# A nanobody against the bacterial regulator YbaQ

The target is YbaQ, a putative bacterial helix-turn-helix transcriptional regulator, and the sequence used may be only one domain of it.

Target sequence: MARLPTHRPPTHPGEILREEFLKPLGMTQRELASRIGVSYPRVNELVQGKRGMTPDTALRLARLFGTTPEFWLQGQLHWDLYHAMHSRKAKAIEKIKPLAVA

The site was largely hydrophobic. Helices supplied I16, F21, P24, L25, F71 and the acidic E20, while a loop from G66 to T68 offered backbone groups for hydrogen bonding.

Starting nanobody (115 residues): QVQLQESGGGLVQAGGSLRLSCAVSGISIINYIMYWYRQAPGKQRELVAIIYQNGNAYYADSAKGRFTISRDNTKNTVYLQMDNLKPEDTAVYYCNALYPGGSYWGQGTQVTVSS

Predicted structure:
Amino acid sequence: MARLPTHRPPTHPGEILREEFLKPLGMTQRELASRIGVSYPRVNELVQGKRGMTPDTALRLARLFGTTPEFWLQGQLHWDLYHAMHSRKAKAIEKIKPLAVA
Amino acid sequence: QVQLQESGGGLVQAGGSLRLSCAVSGISIINYIMYWYRQAPGKQRELVAIIYQNGNAYYADSAKGRFTISRDNTKNTVYLQMDNLKPEDTAVYYCNALYPGGSYWGQGTQVTVSS
Repeated sequence: MARLPTHRPPTHPGEILREEFLKPLGMTQRELASRIGVSYPRVNELVQGKRGMTPDTALRLARLFGTTPEFWLQGQLHWDLYHAMHSRKAKAIEKIKPLAVA
Repeated sequence: QVQLQESGGGLVQAGGSLRLSCAVSGISIINYIMYWYRQAPGKQRELVAIIYQNGNAYYADSAKGRFTISRDNTKNTVYLQMDNLKPEDTAVYYCNALYPGGSYWGQGTQVTVSS
């Protein structure tokens, strides 16, 4: 299990899809969209990091490539947690006092 | 510590066979996508084969029909069987384990195919 890095951003699932799937396989974004039954803009926005990985897309990619859907969703989770932890709201979150019950 | 250790490379005559192994420690490969890449002197690293979590395998055109990637999750090891080797297969071969957020790489094993 990869650790969640706090000092640098993780790779967006769309970048993983582009660099580790599409490029090595020689598959275009249009071909991917056609094969998984979604619109070209949906794939393009994902690859550009403008759209998040959703369970629906994760299931379609898992079916096509033979990954697990969790592979894609864990990538999105790491991305979202990193950015939340480094957001304007991070200081407010750090002020929450842990429950003293243990 | 995660480590990927390739082995099984060496010198072989054209037409021969080699079996590369990638022994992995520090992680369980069952949840990872495993790759073999190769890099010849003066060239960019290129894909050889991919094996996904469900066992689906994909091959670069240069490897199709001659190479077979496999995984043994109980031994935490990935293999590349290379048959009918050609001088153009000469390269350092690298194992790679892909996970959400990044990847782990081995140090590589040299394969040299003489004519």

Residues are numbered sequentially along each chain, without an antibody numbering scheme. Each variant carried one swap in the binder and was compared with the parent, the best design up to that point. All structures and effects came from computation, with outcomes judged by interface scores, and none was measured in an experiment.

## The CDR1 and CDR2 contacts

I33F changed a CDR1 isoleucine that rested against the target's F21 and F71. The predicted effect was negative. The variant could not be placed on the target with confidence, perhaps because a rigid phenyl ring needed more room than those two aromatics left.

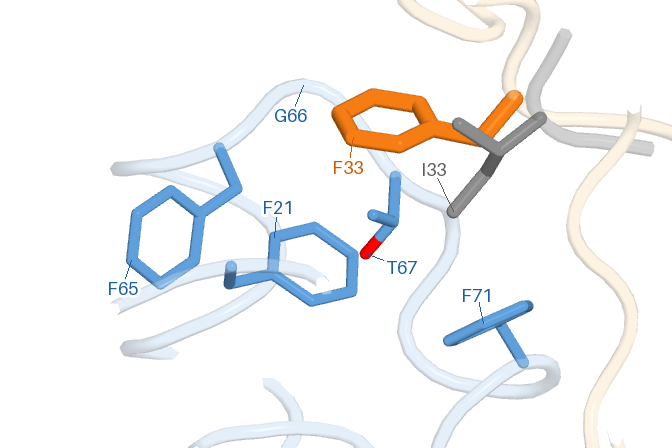
I33F beside the target's F21 and F71, with the old side chain gray, the new one orange and target residues blue. The close-ups each come from a single predicted structure, whose polar contacts are dashed; a bond that most other predictions lack is treated as absent in the text.

Q53T replaced a CDR2 glutamine lying against the target's T67 and T68. This variant was inferior by the score. Its binding mode was uncertain, but threonine, short and branched near the backbone, may have lacked the reach to lie along that loop.

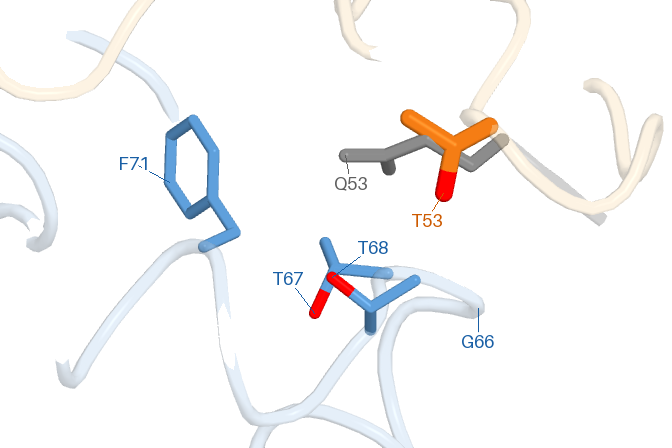
Q53T with the target's G66, T67 and T68.

Next door, Y52D exchanged a tyrosine that contacted the target's F21 and G66. Predicted binding was reduced. No reliable arrangement of the complex emerged. Losing a broad ring and putting a charge beside a phenylalanine were both plausible costs.

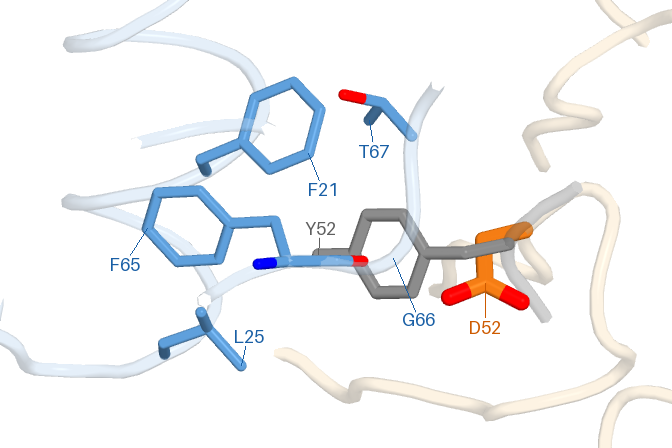
Y52D near the target's F21, F65 and G66.

In CDR1, Y32D removed a tyrosine hydrogen-bonded to the backbone of the target's M1. Predicted binding was essentially unchanged, and the starting design remained the parent. The aspartate formed a salt bridge with the target's R3, and the binder's P100 gained a backbone hydrogen bond to the target's H78. Polar contacts at an exposed chain end compete with water, which may explain why trading one for another mattered little.

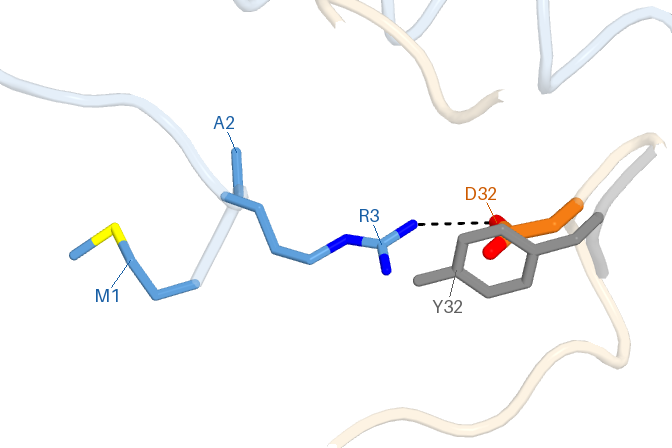
Y32D with the target's M1, A2 and R3.

## The surface around the target's F71

L98V shortened a CDR3 leucine nestled against the target's I16, E20 and F71. The result was a predicted gain, and this variant became the parent. Valine kept E20 and F71 but gave up I16, while the binder's Q53 gained a backbone-to-backbone hydrogen bond with the target's G66. The smaller side chain may have let the nanobody settle closer.

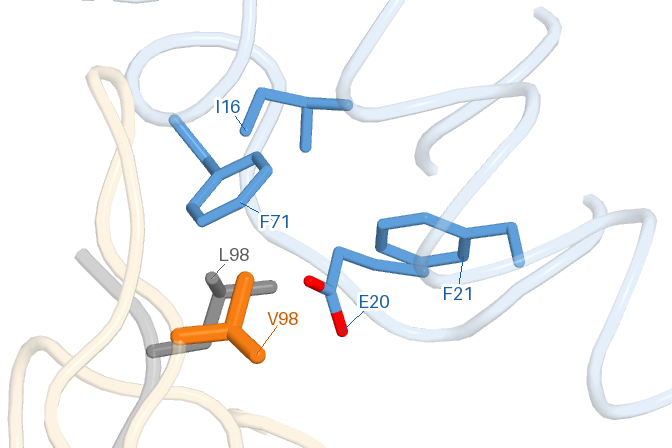
L98V among the target's I16, E20, F21 and F71.

I33W returned to the CDR1 isoleucine, which now touched the target's T67 as well as F21 and F71. A large predicted loss followed. As with phenylalanine, the model found no convincing placement, and the still larger indole ring probably worsened the crowding.

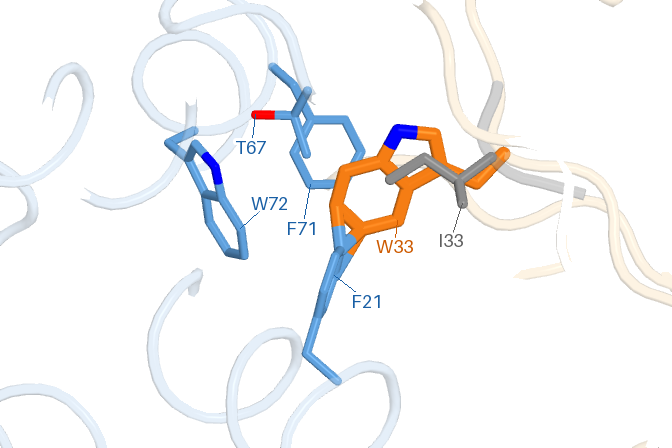
I33W with the target's F21, T67, F71 and W72.

I33V trimmed one carbon from the same isoleucine, in contact with the same three residues. It proved superior by the score and was carried forward alongside L98V. Valine held on to F21 and F71 and let go of T67. Together, the three swaps here suggested a tight space suited to a small hydrophobic group.

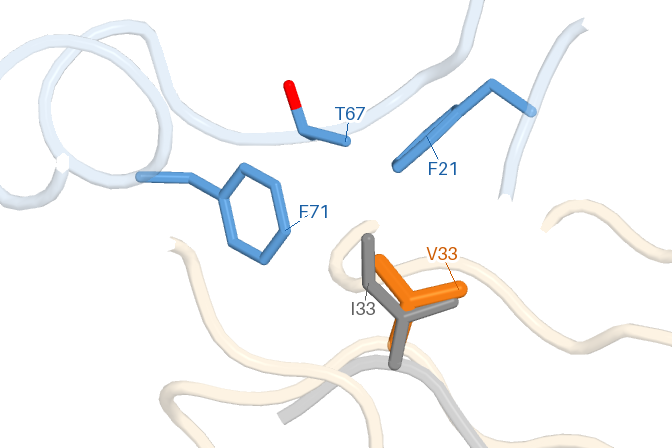
I33V against the target's F21, T67 and F71.

Y99G removed the side chain of a CDR3 tyrosine that only grazed the target's I16 and F71. The predicted effect was positive, so this swap also joined the parent. Glycine stayed just as marginal, and the binder's P100 lost its contact with the target's G75. The contacts did not explain the gain, although glycine might have allowed a more comfortable loop shape.

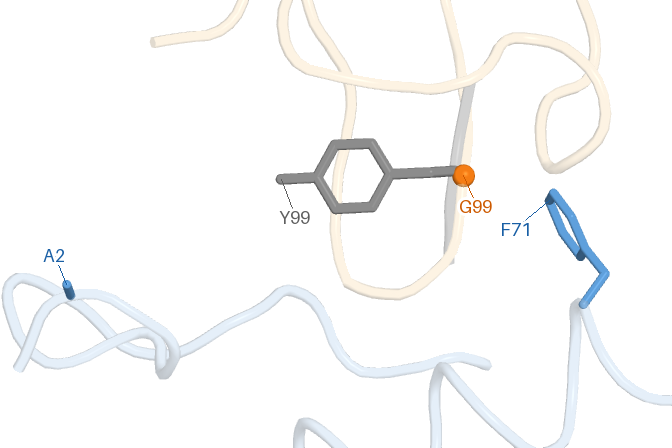
Y99G with the target's A2 and F71.

V98A further shortened position 98, where valine by now leaned mainly on the target's E20. Predicted binding was sharply reduced. Alanine still touched E20, and the binder's S103 even gained a hydrogen bond to it. A lone methyl group probably left the space underfilled, whereas leucine had perhaps been too long.

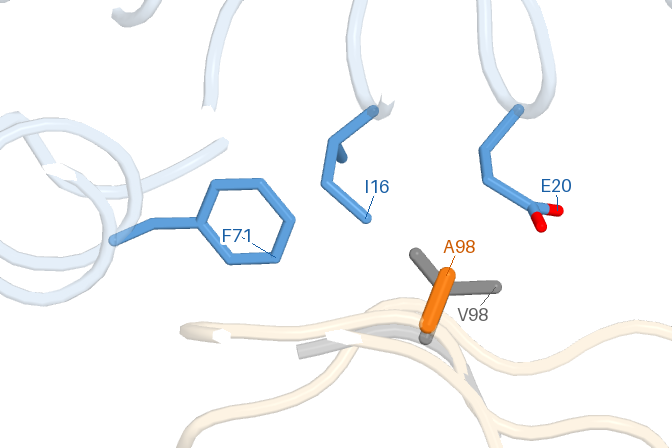
V98A near the target's I16, E20 and F71.

## The stretch from E20 to L25 on the target

I50R replaced a CDR2 isoleucine that lightly brushed the target's L25. This variant was far inferior by the score. Arginine lay against the target's P24 and hydrogen-bonded to its backbone, but the whole nanobody shifted. The binder's Y52 gained contacts with L25 and the E20 backbone, while V33 lost F71. The binder's Y35 traded its packing and backbone bond at E20 for a different hydrogen bond to that residue. The long, charged side chain had apparently pushed the binder out of a closer fit.

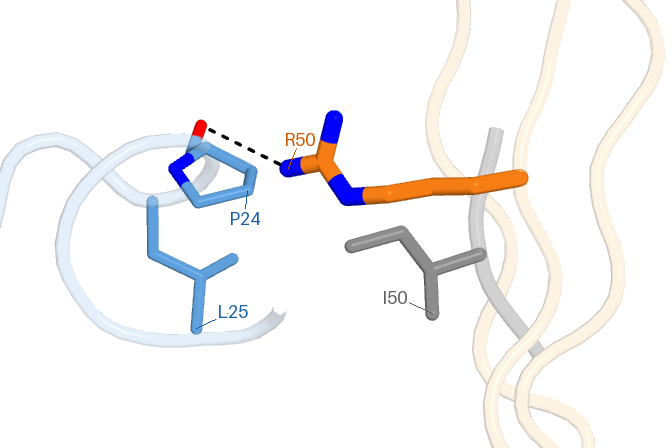
I50R beside the target's P24 and L25.

Y35H changed a tyrosine that both lay against the target's E20 and hydrogen-bonded to its backbone. The predicted effect was strongly negative. Histidine scarcely reached E20, so it was probably too short to do either job.

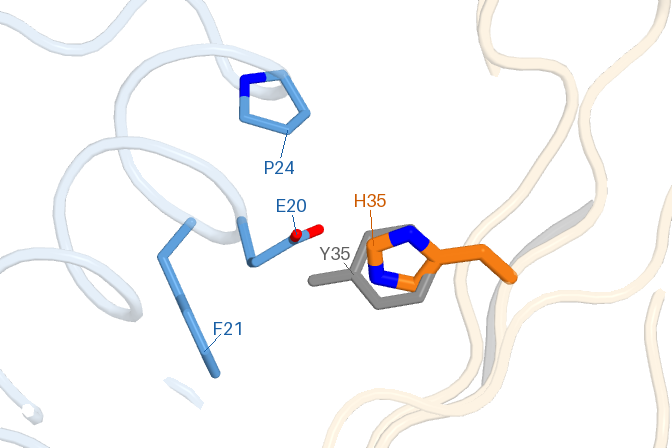
Y35H with the target's E20, F21 and P24.

I50V made a smaller change to the isoleucine at the edge of the target's L25. It gave a predicted loss. Valine had no consistent contact with the target, suggesting that even isoleucine's light touch, or its support of neighboring binder side chains, was useful.

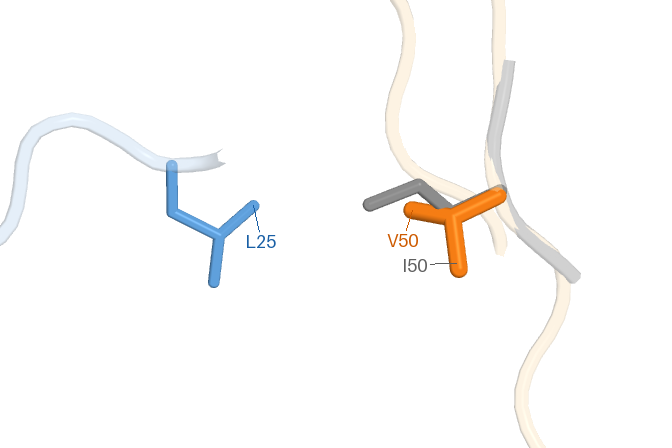
I50V near the target's L25.

## The loops facing the target's F71 and G66

G99E added an acidic side chain where the CDR3 glycine just skimmed the target's I16 and F71. Predicted binding was greatly reduced. Glutamate made the same faint contacts, and the binder's P100 regained the target's G75, as in the tyrosine version. The contacts gave no clear cause, but either side chain may have constrained the loop, with charge an added burden near hydrophobic residues.

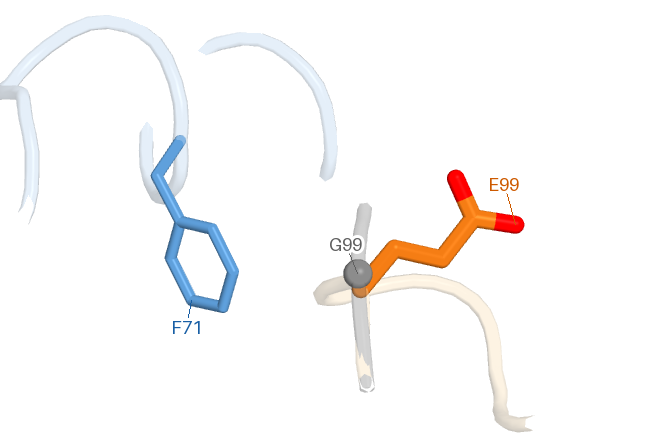
G99E with the target's F71.

N31S altered a CDR1 asparagine that made only glancing contact with the target's F71. The predicted effect was neutral, and the swap was not kept. Serine was equally peripheral, so neither polar side chain seemed to contribute much.

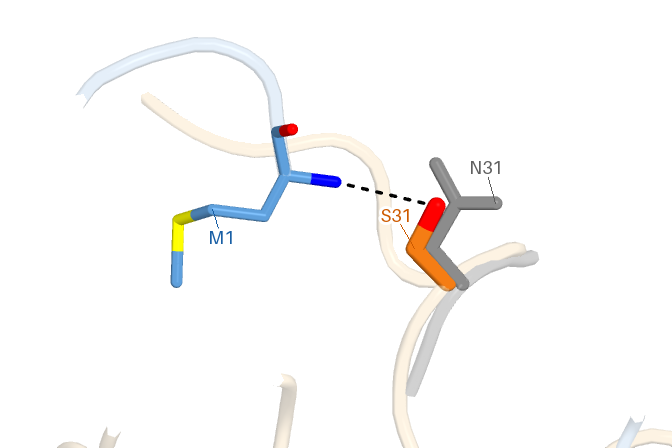
N31S with the target's M1.

N54S replaced a CDR2 asparagine that sat against the target's G66 and shared a backbone-to-backbone hydrogen bond with it. The variant was about level by the score, and the parent stayed. Serine preserved both interactions, as might be expected when the main chain supplies the bond.

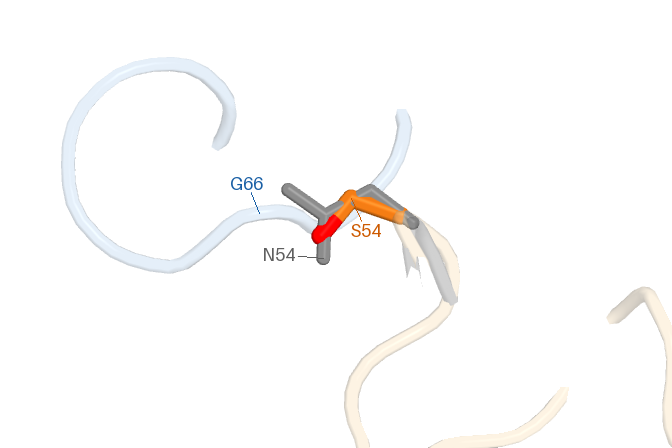
N54S beside the target's G66.

Q53H revisited the CDR2 glutamine, which now shared a backbone bond with the target's G66, lay against T67 and F71, and hydrogen-bonded to the T68 backbone. The outcome was a predicted loss. Histidine kept the G66 bond and touched T67, T68 and F71, but the hydrogen bond to T68 disappeared. Like threonine, it probably could not match glutamine's flexible reach.

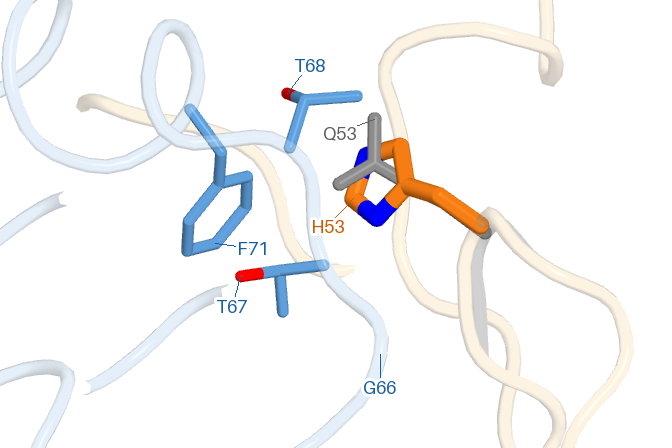
Q53H along the target's G66, T67, T68 and F71.

## The whole interface

The best design was I33V + L98V + Y99G. It was far superior to the start by the score, and its interface was modelled with confidence. In it, the backbone of the binder's G101 also hydrogen-bonded with the target's T11.

Final sequence: QVQLQESGGGLVQAGGSLRLSCAVSGISIINYVMYWYRQAPGKQRELVAIIYQNGNAYYADSAKGRFTISRDNTKNTVYLQMDNLKPEDTAVYYCNAVGPGGSYWGQGTQVTVSS

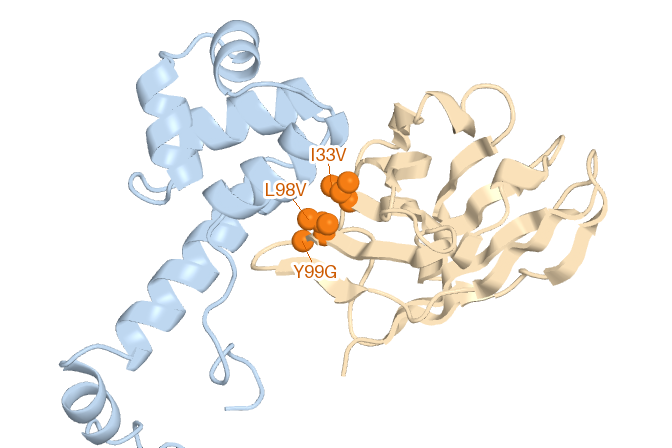
The final complex, with the target pale blue, the binder pale orange and the side chains that differ from the start as orange spheres.

The predictions favored compact hydrophobic side chains at the center: valine at binder position 33 against the target's F21 and F71, and valine at 98 against E20. Glycine was preferred at 99, next to the P100 that covered the target's F71 and Q74.

Around that center they favored longer side chains. The binder's Y35 reached the E20 backbone, Y52 spanned the target's F21, F65 and G66, and Q53 followed the loop from G66 to T68. Isoleucine suited position 50. The binder's L47 and Y58 covered the target's P24 and L25 but were never varied, while positions 31, 32 and 54 each tolerated the one swap tried.

By these predictions, a binder should avoid aromatic rings at 33, alanine at 98, shorter replacements at 35, 50 and 53, and charges such as R50, D52 or E99. A new hydrogen bond or salt bridge was no guarantee of a predicted gain, and a snug fit appeared to matter more.